# Side-chain replacements in a minibinder against a DUF892 family protein

Target, a DUF892 family protein: MNLNIYLGLLHKGEQTLADSFRQVAEGHGAEPDVHFLCQTLAKQCDHHEELLAPLAERYGEDGSDDEPERLHADGLSETRGGPVGLLRDLQDLYLLATLVDATWTVVEQAGSALRDKELLSAVEKCQAETQQQISWLKTRMKQAAPQALLVAE

Starting binder: SEERERELRKAKRRLAKLKRKKARSVVVTFDLNAAGVIDDEVKSKILGMQAKPIQEAEERVAELQ

Predicted starting complex, target first:
């Protein structure tokens, strides 16, 4: 079953994104908006994982034996310093969040075909929050870019 | 003196930078709060921690004038 593989990718993607949000929050304590908002956004990702748990059980765990590594999202191992470091960390979060959003979009199609109301409800709530994360990350990159690209050495 | 005027210009540029950074953050922070993404406590923490560097920079400018 391929849906269970994508639910597994989505679960791992949300977990990786939550961990990455927490690492960025810890690494950029001098940026209060980044610090506190990333903590809040990580909690959103935790809640998305909670909503996924019964859906993953419903569609089976058979795909857990062999998850393709090329589809696995890798998170941040550590944050980067300075203005360029902040910009790169925000960019990495943006890419991870975009992967998660794309995976929700694919899973939504399966939910529509199956007419699974619980799955579609999870998609609606979680993807809306993921899209808000992407929008903020884009806005924050725009704010960080002039300092990083034009002022920093 | 020239040294004092140099330090004053530097202090004013830092203050202006901090104010612009805060202004952008305030707009985003209020929008996220209105959308329910962050609660009033998180909003207050973000805005409160941004105020102290600005107050310090304002005091530095006042010292040099």
């Amino acid at each position: 079953m391929n849906l269970n593989i994508y639910l597994g990718l989505l679960h791992k993607g949300e977990q990786t994104l939550a961990d990455s949000f927490r690492q960025v929050a810890e690494g950029h304590g001098a940026e209060p908006d980044v610090h506190f908002l990333c903590q809040t956004l990580a909690k959103q990702c935790d809640h998305h994982e909670e909503l996924l748990a019964p859906l993953a059980e419903r569609y089976g765990e058979d795909g857990s034996d062999d998850e393709p590594e090329r589809l696995h999202a890798d998170g941040l191992s550590e944050t980067r310093g300075g203005p360029v470091g902040l910009l790169r960390d925000l960019q990495d979060l943006y890419l991870l969040a975009t992967l998660v959003d794309a995976t929700w979009t694919v899973v939504e199609q399966a939910g529509s075909a199956l007419r699974d109301k619980e799955l579609l409800s999870a998609v609606e709530k979680c993807q809306a929050e993921t899209q808000q994360q992407i929008s903020w990350l884009k806005t924050r990159m725009k704010q960080a870019a002039p300092q990083a690209l034009l002022v920093a050495e | 003196s020239e040294e004092r005027e140099r330090e004053l210009r530097k202090a004013k540029r830092r203050l202006a930078k901090l104010k612009r950074k805060k202004a952008r953050s305030v707009v985003v922070t209020f929008d996220l709060n209105a959308a329910g993404v962050i609660d009033d406590e998180v909003k207050s923490k973000i805005l409160g921690m941004q105020a102290k560097p600005i107050q310090e920079a304002e005091e530095r400018v006042a010292e040099l004038q």

Every structure and binding outcome here was predicted from a model of the interface, and none was measured.

1. Leu32Val, in the binder's first helix, was predicted to be harmful relative to the starting design. Valine is shorter than leucine and less suited to a helix, but neither design had a reliable placement on the target, so contacts could not explain the result. The start remained the running best.

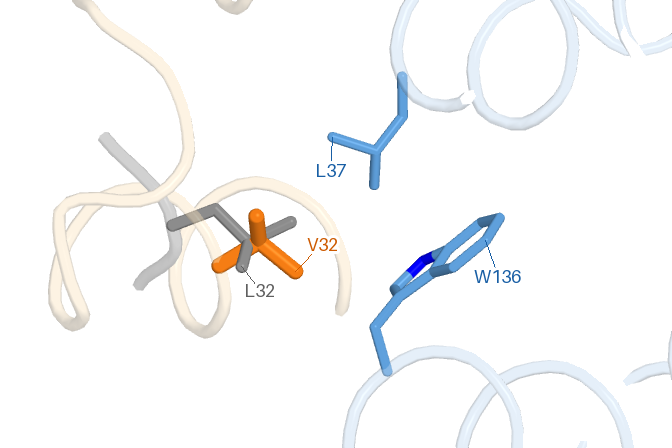
Leu32Val is shown with target Leu37 and Trp136, with the old side chain in gray, the new one in orange and target residues in blue. Dashes in these pictures mark polar contacts in a single prediction; the description keeps to bonds found in a majority of the models.

2. Arg24Phe + Ala35Met was expected to hurt. The pair removed a positive charge and put two bulky nonpolar groups on the first helix. The binder's placement remained uncertain, and the effects of the two replacements could not be separated.

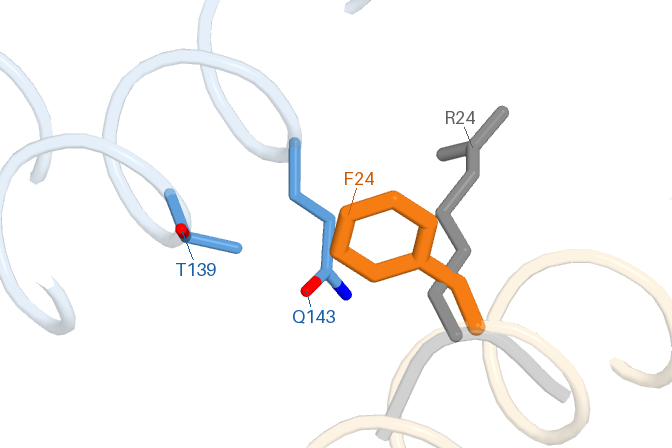
Arg24Phe is shown with target Thr139 and Gln143.

3. Ser44Asp was predicted to be harmless, though it brought no gain and was not kept. It added a negative charge to the second helix without settling how the binder sat on the target.

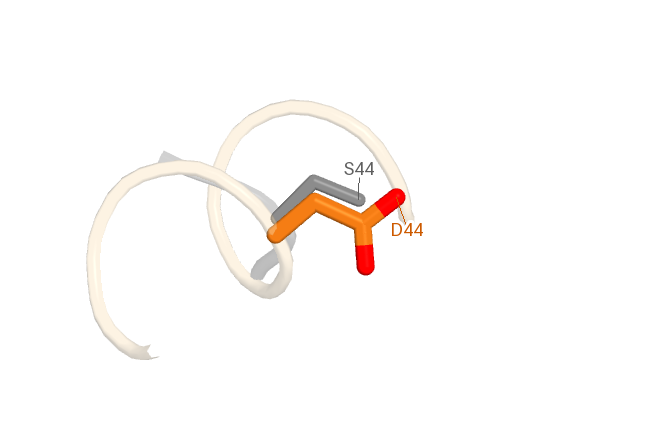
Ser44Asp is shown with no target residue near enough to draw.

4. Arg24Ser + Ile46His was computed to be unfavorable. The first helix lost a long, charged side chain, while the second exchanged a hydrocarbon for a polar ring. With no trustworthy model of the complex, the cause stayed unknown.

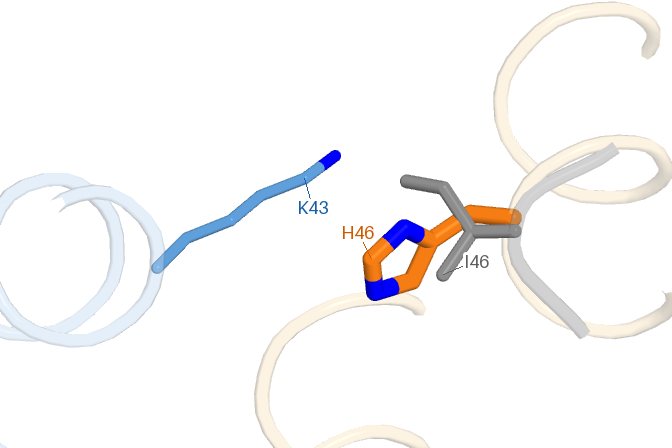
Ile46His is shown with target Lys43, with the old binder overlaid on the new pose.

5. Met49Ala, in the second helix, was predicted to be helpful. The binder now took up a well-defined position, with Ala49 resting against target Pro32. Alanine favors helices, and its methyl group may have allowed a close approach to the proline ring that the longer methionine obstructed. This candidate became the running best.

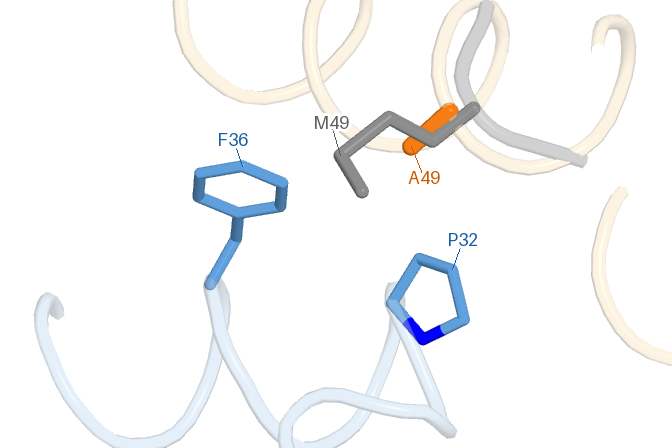
Met49Ala is shown with target Pro32 and Phe36.

6. Leu32Gly was expected to hurt. Binder Leu32 had lain against target Leu37, whereas glycine made no lasting contact, and binder Ile38 also lost its contact with target Thr40. Elsewhere, binder Val28 settled against target Thr139, and binder Thr29 and Asn33 formed hydrogen bonds to target Trp136 and the backbone of target Ser135, respectively. These gains apparently could not make up for the lost nonpolar packing and glycine's tendency to loosen a helix.

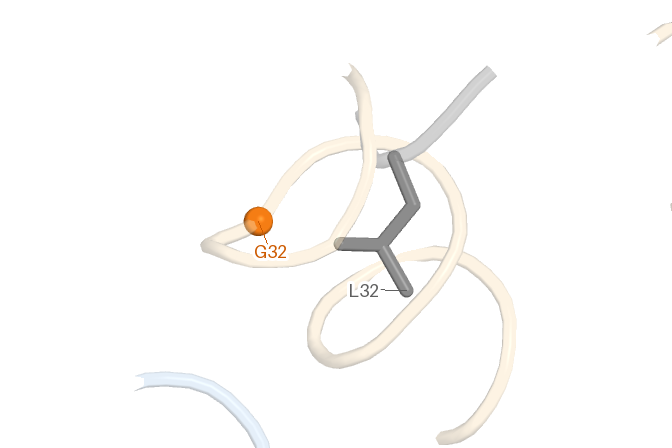
Leu32Gly is shown with the old binder overlaid on the new pose and no target residue near enough to draw.

7. Ile38Gln + Val42Met was computed to be strongly unfavorable. Ile38, in the binder's loop, had leaned on target Thr40, while Val42, in its second helix, had only grazed target Phe36 and Thr40. The candidate could no longer be placed reliably. Added polarity at 38 or added length at 42 could have been responsible.

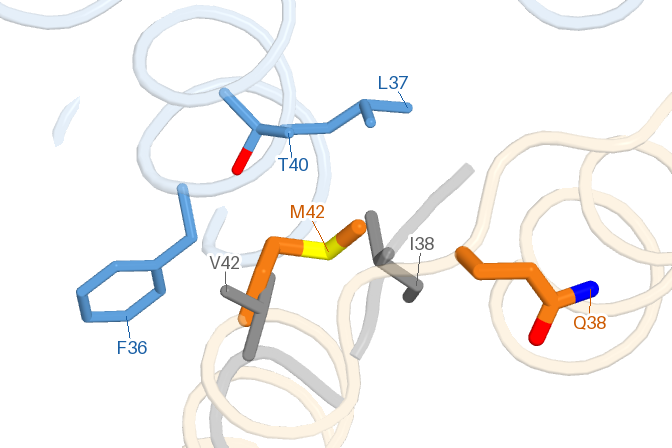
Ile38Gln + Val42Met is shown with target Phe36, Leu37 and Thr40.

8. Leu32His was predicted to be very harmful. The pairing of binder Leu32 with target Leu37 gave way to an uncertain complex. Together with the valine and glycine results, this suggested that the site needed both leucine's reach and its nonpolar character.

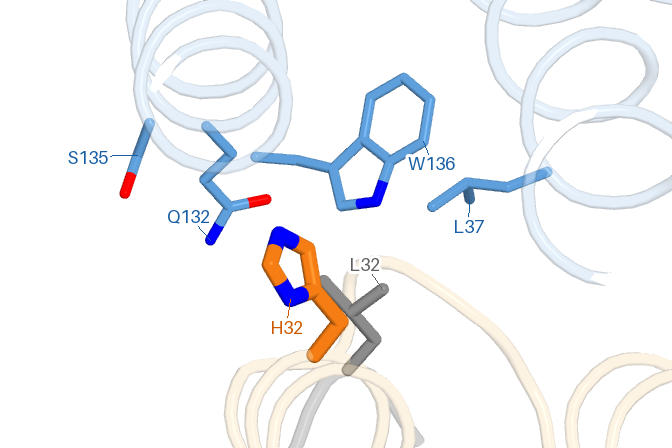
Leu32His is shown with target Leu37, Gln132, Ser135 and Trp136.

9. Val28Tyr + Ile46Trp was expected to hurt badly. Val28, in the binder's first helix, had brushed target Trp136 and Thr139, and binder Ile46 had sat against target Asp33 and Phe36. With two large aromatic rings in their place, no dependable arrangement emerged. Crowding was a plausible cause, but it could not be assigned to either site.

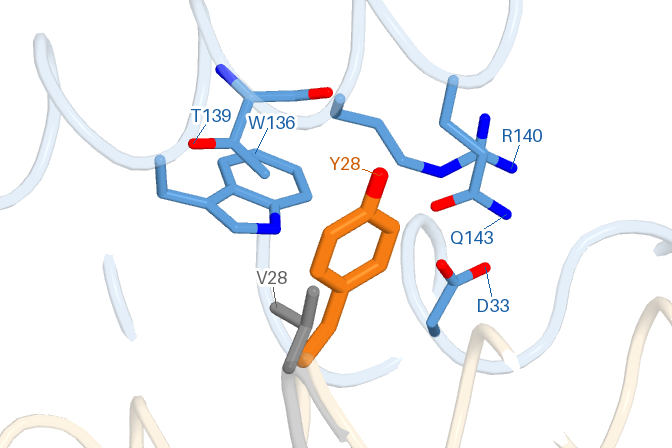
Val28Tyr is shown with target Asp33, Trp136, Thr139, Arg140 and Gln143, with the candidate overlaid on the earlier design's pose.

10. Pro53Gln, in the second helix, was computed to be strongly favorable. The proline had made no consistent contact with the target. Glutamine formed a hydrogen bond to the backbone of target Ala30 and lay against target Pro32. Ala30 sits in a loop, where backbone groups are often free to pair with a side-chain amide, and removing proline may also have steadied the binder's helix. This candidate, which retained Ala49, became the running best.

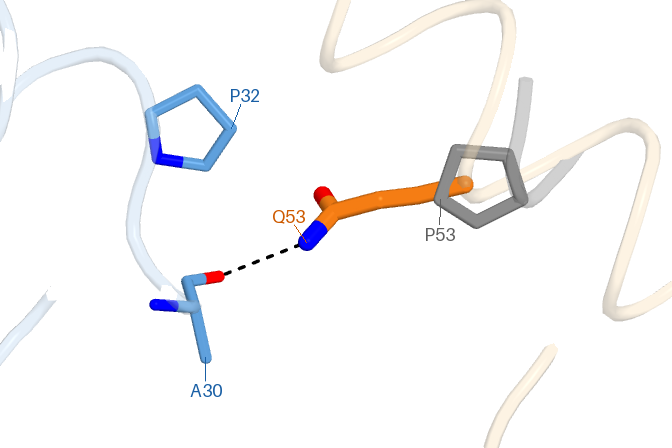
Pro53Gln is shown with target Ala30 and Pro32.

11. Ile46Met was predicted to be very harmful. In the running best, binder Ile46 had nestled among target Pro32, Asp33 and Phe36. Methionine kept the latter two contacts but lost Pro32. Since both side chains are nonpolar and similar in size, isoleucine's compact, branched shape probably mattered.

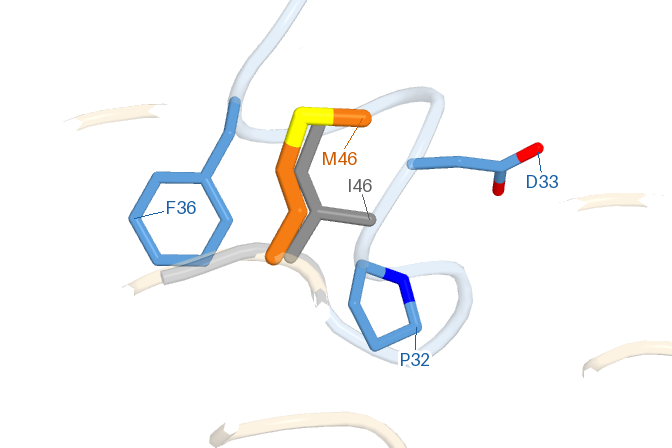
Ile46Met is shown with target Pro32, Asp33 and Phe36.

12. Val28Tyr + Ile46Glu was expected to hurt severely. Binder Val28 had lightly touched target Trp136 and Thr139, and binder Ile46 had covered target Pro32, Asp33 and Phe36, but the candidate had no credible placement. Glutamate may have been repelled by Asp33. However, Val28Tyr was never tried alone, so its share of the damage was unknown.

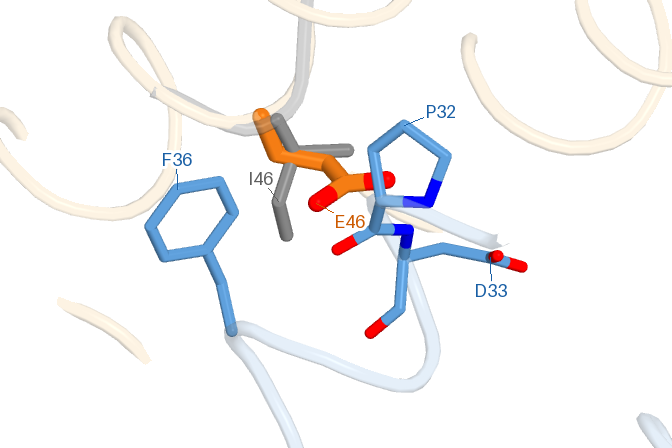
Ile46Glu is shown with target Pro32, Asp33 and Phe36, with the candidate overlaid on the earlier design's pose.

13. Gln53Val was computed to be highly unfavorable. The hydrogen bond to the backbone of target Ala30 and the contact with target Pro32 both disappeared, and valine found no stable partner. This suggested that glutamine's benefit came from its reach and amide group, beyond simply displacing proline.

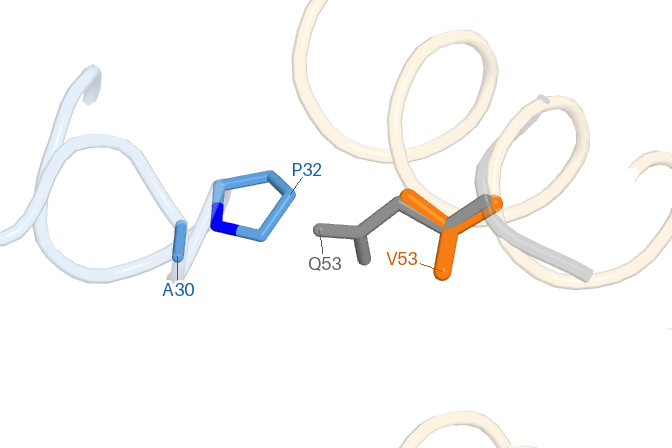
Gln53Val is shown with target Ala30 and Pro32.

14. Lys21Asp + Ile46Asn was predicted to be very harmful. Lys21, in the binder's first helix, had formed a salt bridge with target Glu31. Aspartate put a negative charge beside that glutamate, which now paired with binder Lys17. Binder Asn46 stayed against target Asp33 and hydrogen-bonded to its backbone, but lost target Pro32 and Phe36. Charge repulsion, lost nonpolar packing or both probably outweighed the new polar contacts.

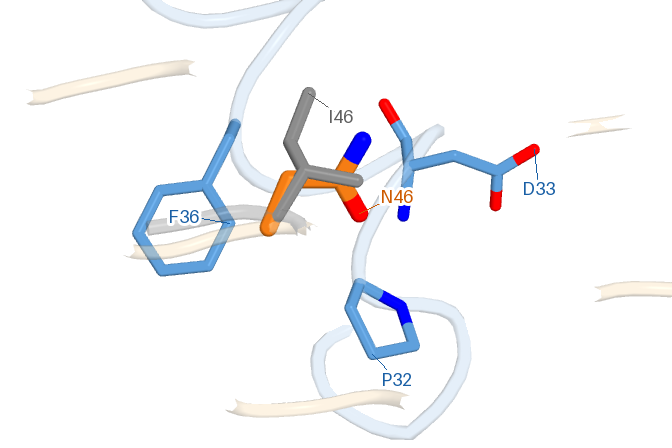
Ile46Asn is shown with target Pro32, Asp33 and Phe36.

15. Arg24Leu + Val27Pro, both in the first helix, was expected to help. Like the arginine before it, binder Leu24 rested against target Gln143, and it added a backbone hydrogen bond to that residue. Neither valine nor proline at 27 engaged the target consistently. Leucine may have fitted better, or proline may have bent the helix and freed a backbone carbonyl, so neither could take the credit alone. Both were carried into the running best.

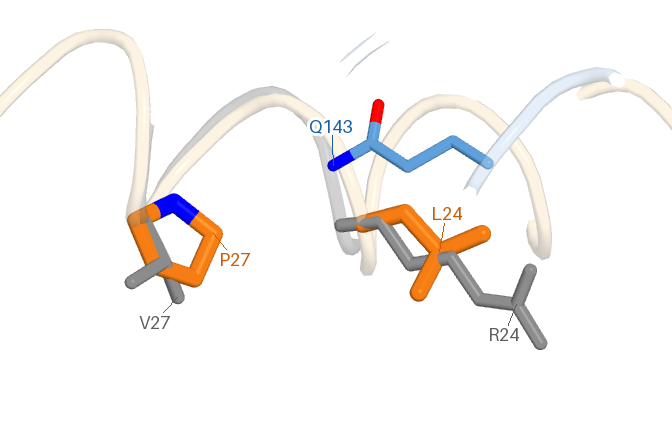
Arg24Leu + Val27Pro is shown with target Gln143.

16. Leu32Arg was computed to be strongly unfavorable. Binder residue 32 lost its contact with target Leu37 and found no steady alternative. Binder Ile38 came to lie against Leu37, apparently without compensating. A long, charged side chain seemed a poor match for this nonpolar spot, and the running best stood.

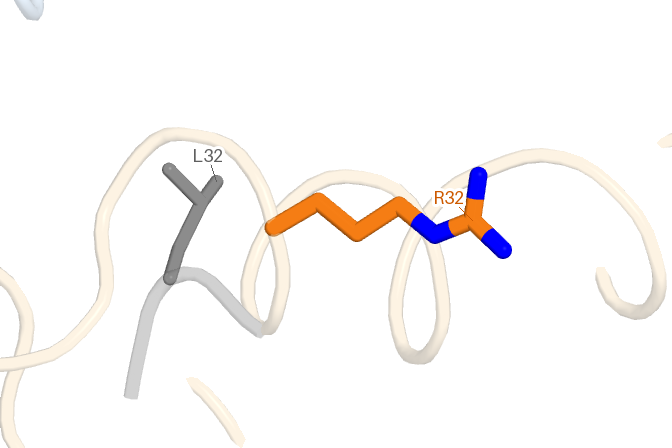
Leu32Arg is shown with the old binder overlaid on the new pose and no target residue near enough to draw.

The best design overall was candidate 15, which carried Arg24Leu + Val27Pro + Met49Ala + Pro53Gln. It was predicted to be far more favorable than the start, and its interface was modeled with confidence.

Final binder: SEERERELRKAKRRLAKLKRKKALSVPVTFDLNAAGVIDDEVKSKILGAQAKQIQEAEERVAELQ

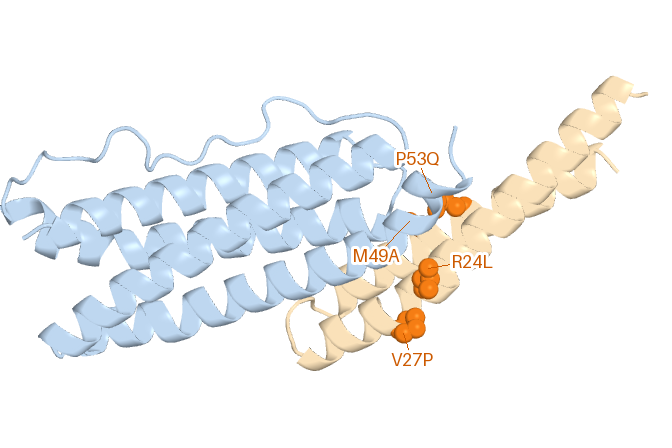
The whole final complex is shown with the target in pale blue, the binder in pale orange and the side chains that differ from the start as orange spheres.

The predictions favored a binder whose second helix fitted closely around target Pro32, Asp33 and Phe36. That meant a branched, nonpolar isoleucine at 46, a small alanine at 49 and a glutamine at 53 able to reach the backbone of target Ala30. Binder Lys45 and Gln50 also lay against target Phe36 and Pro32, respectively, although neither was varied. On the binder's first helix, the favored arrangement had Leu32 against target Leu37, a positive Lys21 opposite target Glu31, and Leu24, tested only with Pro27, at target Gln143.

The predictions disfavored shorter, polar or charged side chains at binder position 32, methionine at 46 or 49, and proline or valine at 53. Aromatic, polar or acidic residues at 46, tyrosine at 28, aspartate at 21 and Ile38Gln + Val42Met also fared poorly, though that evidence came only from paired replacements. New hydrogen bonds or salt bridges did not rescue candidates that gave up the nonpolar contacts at binder positions 32 or 46.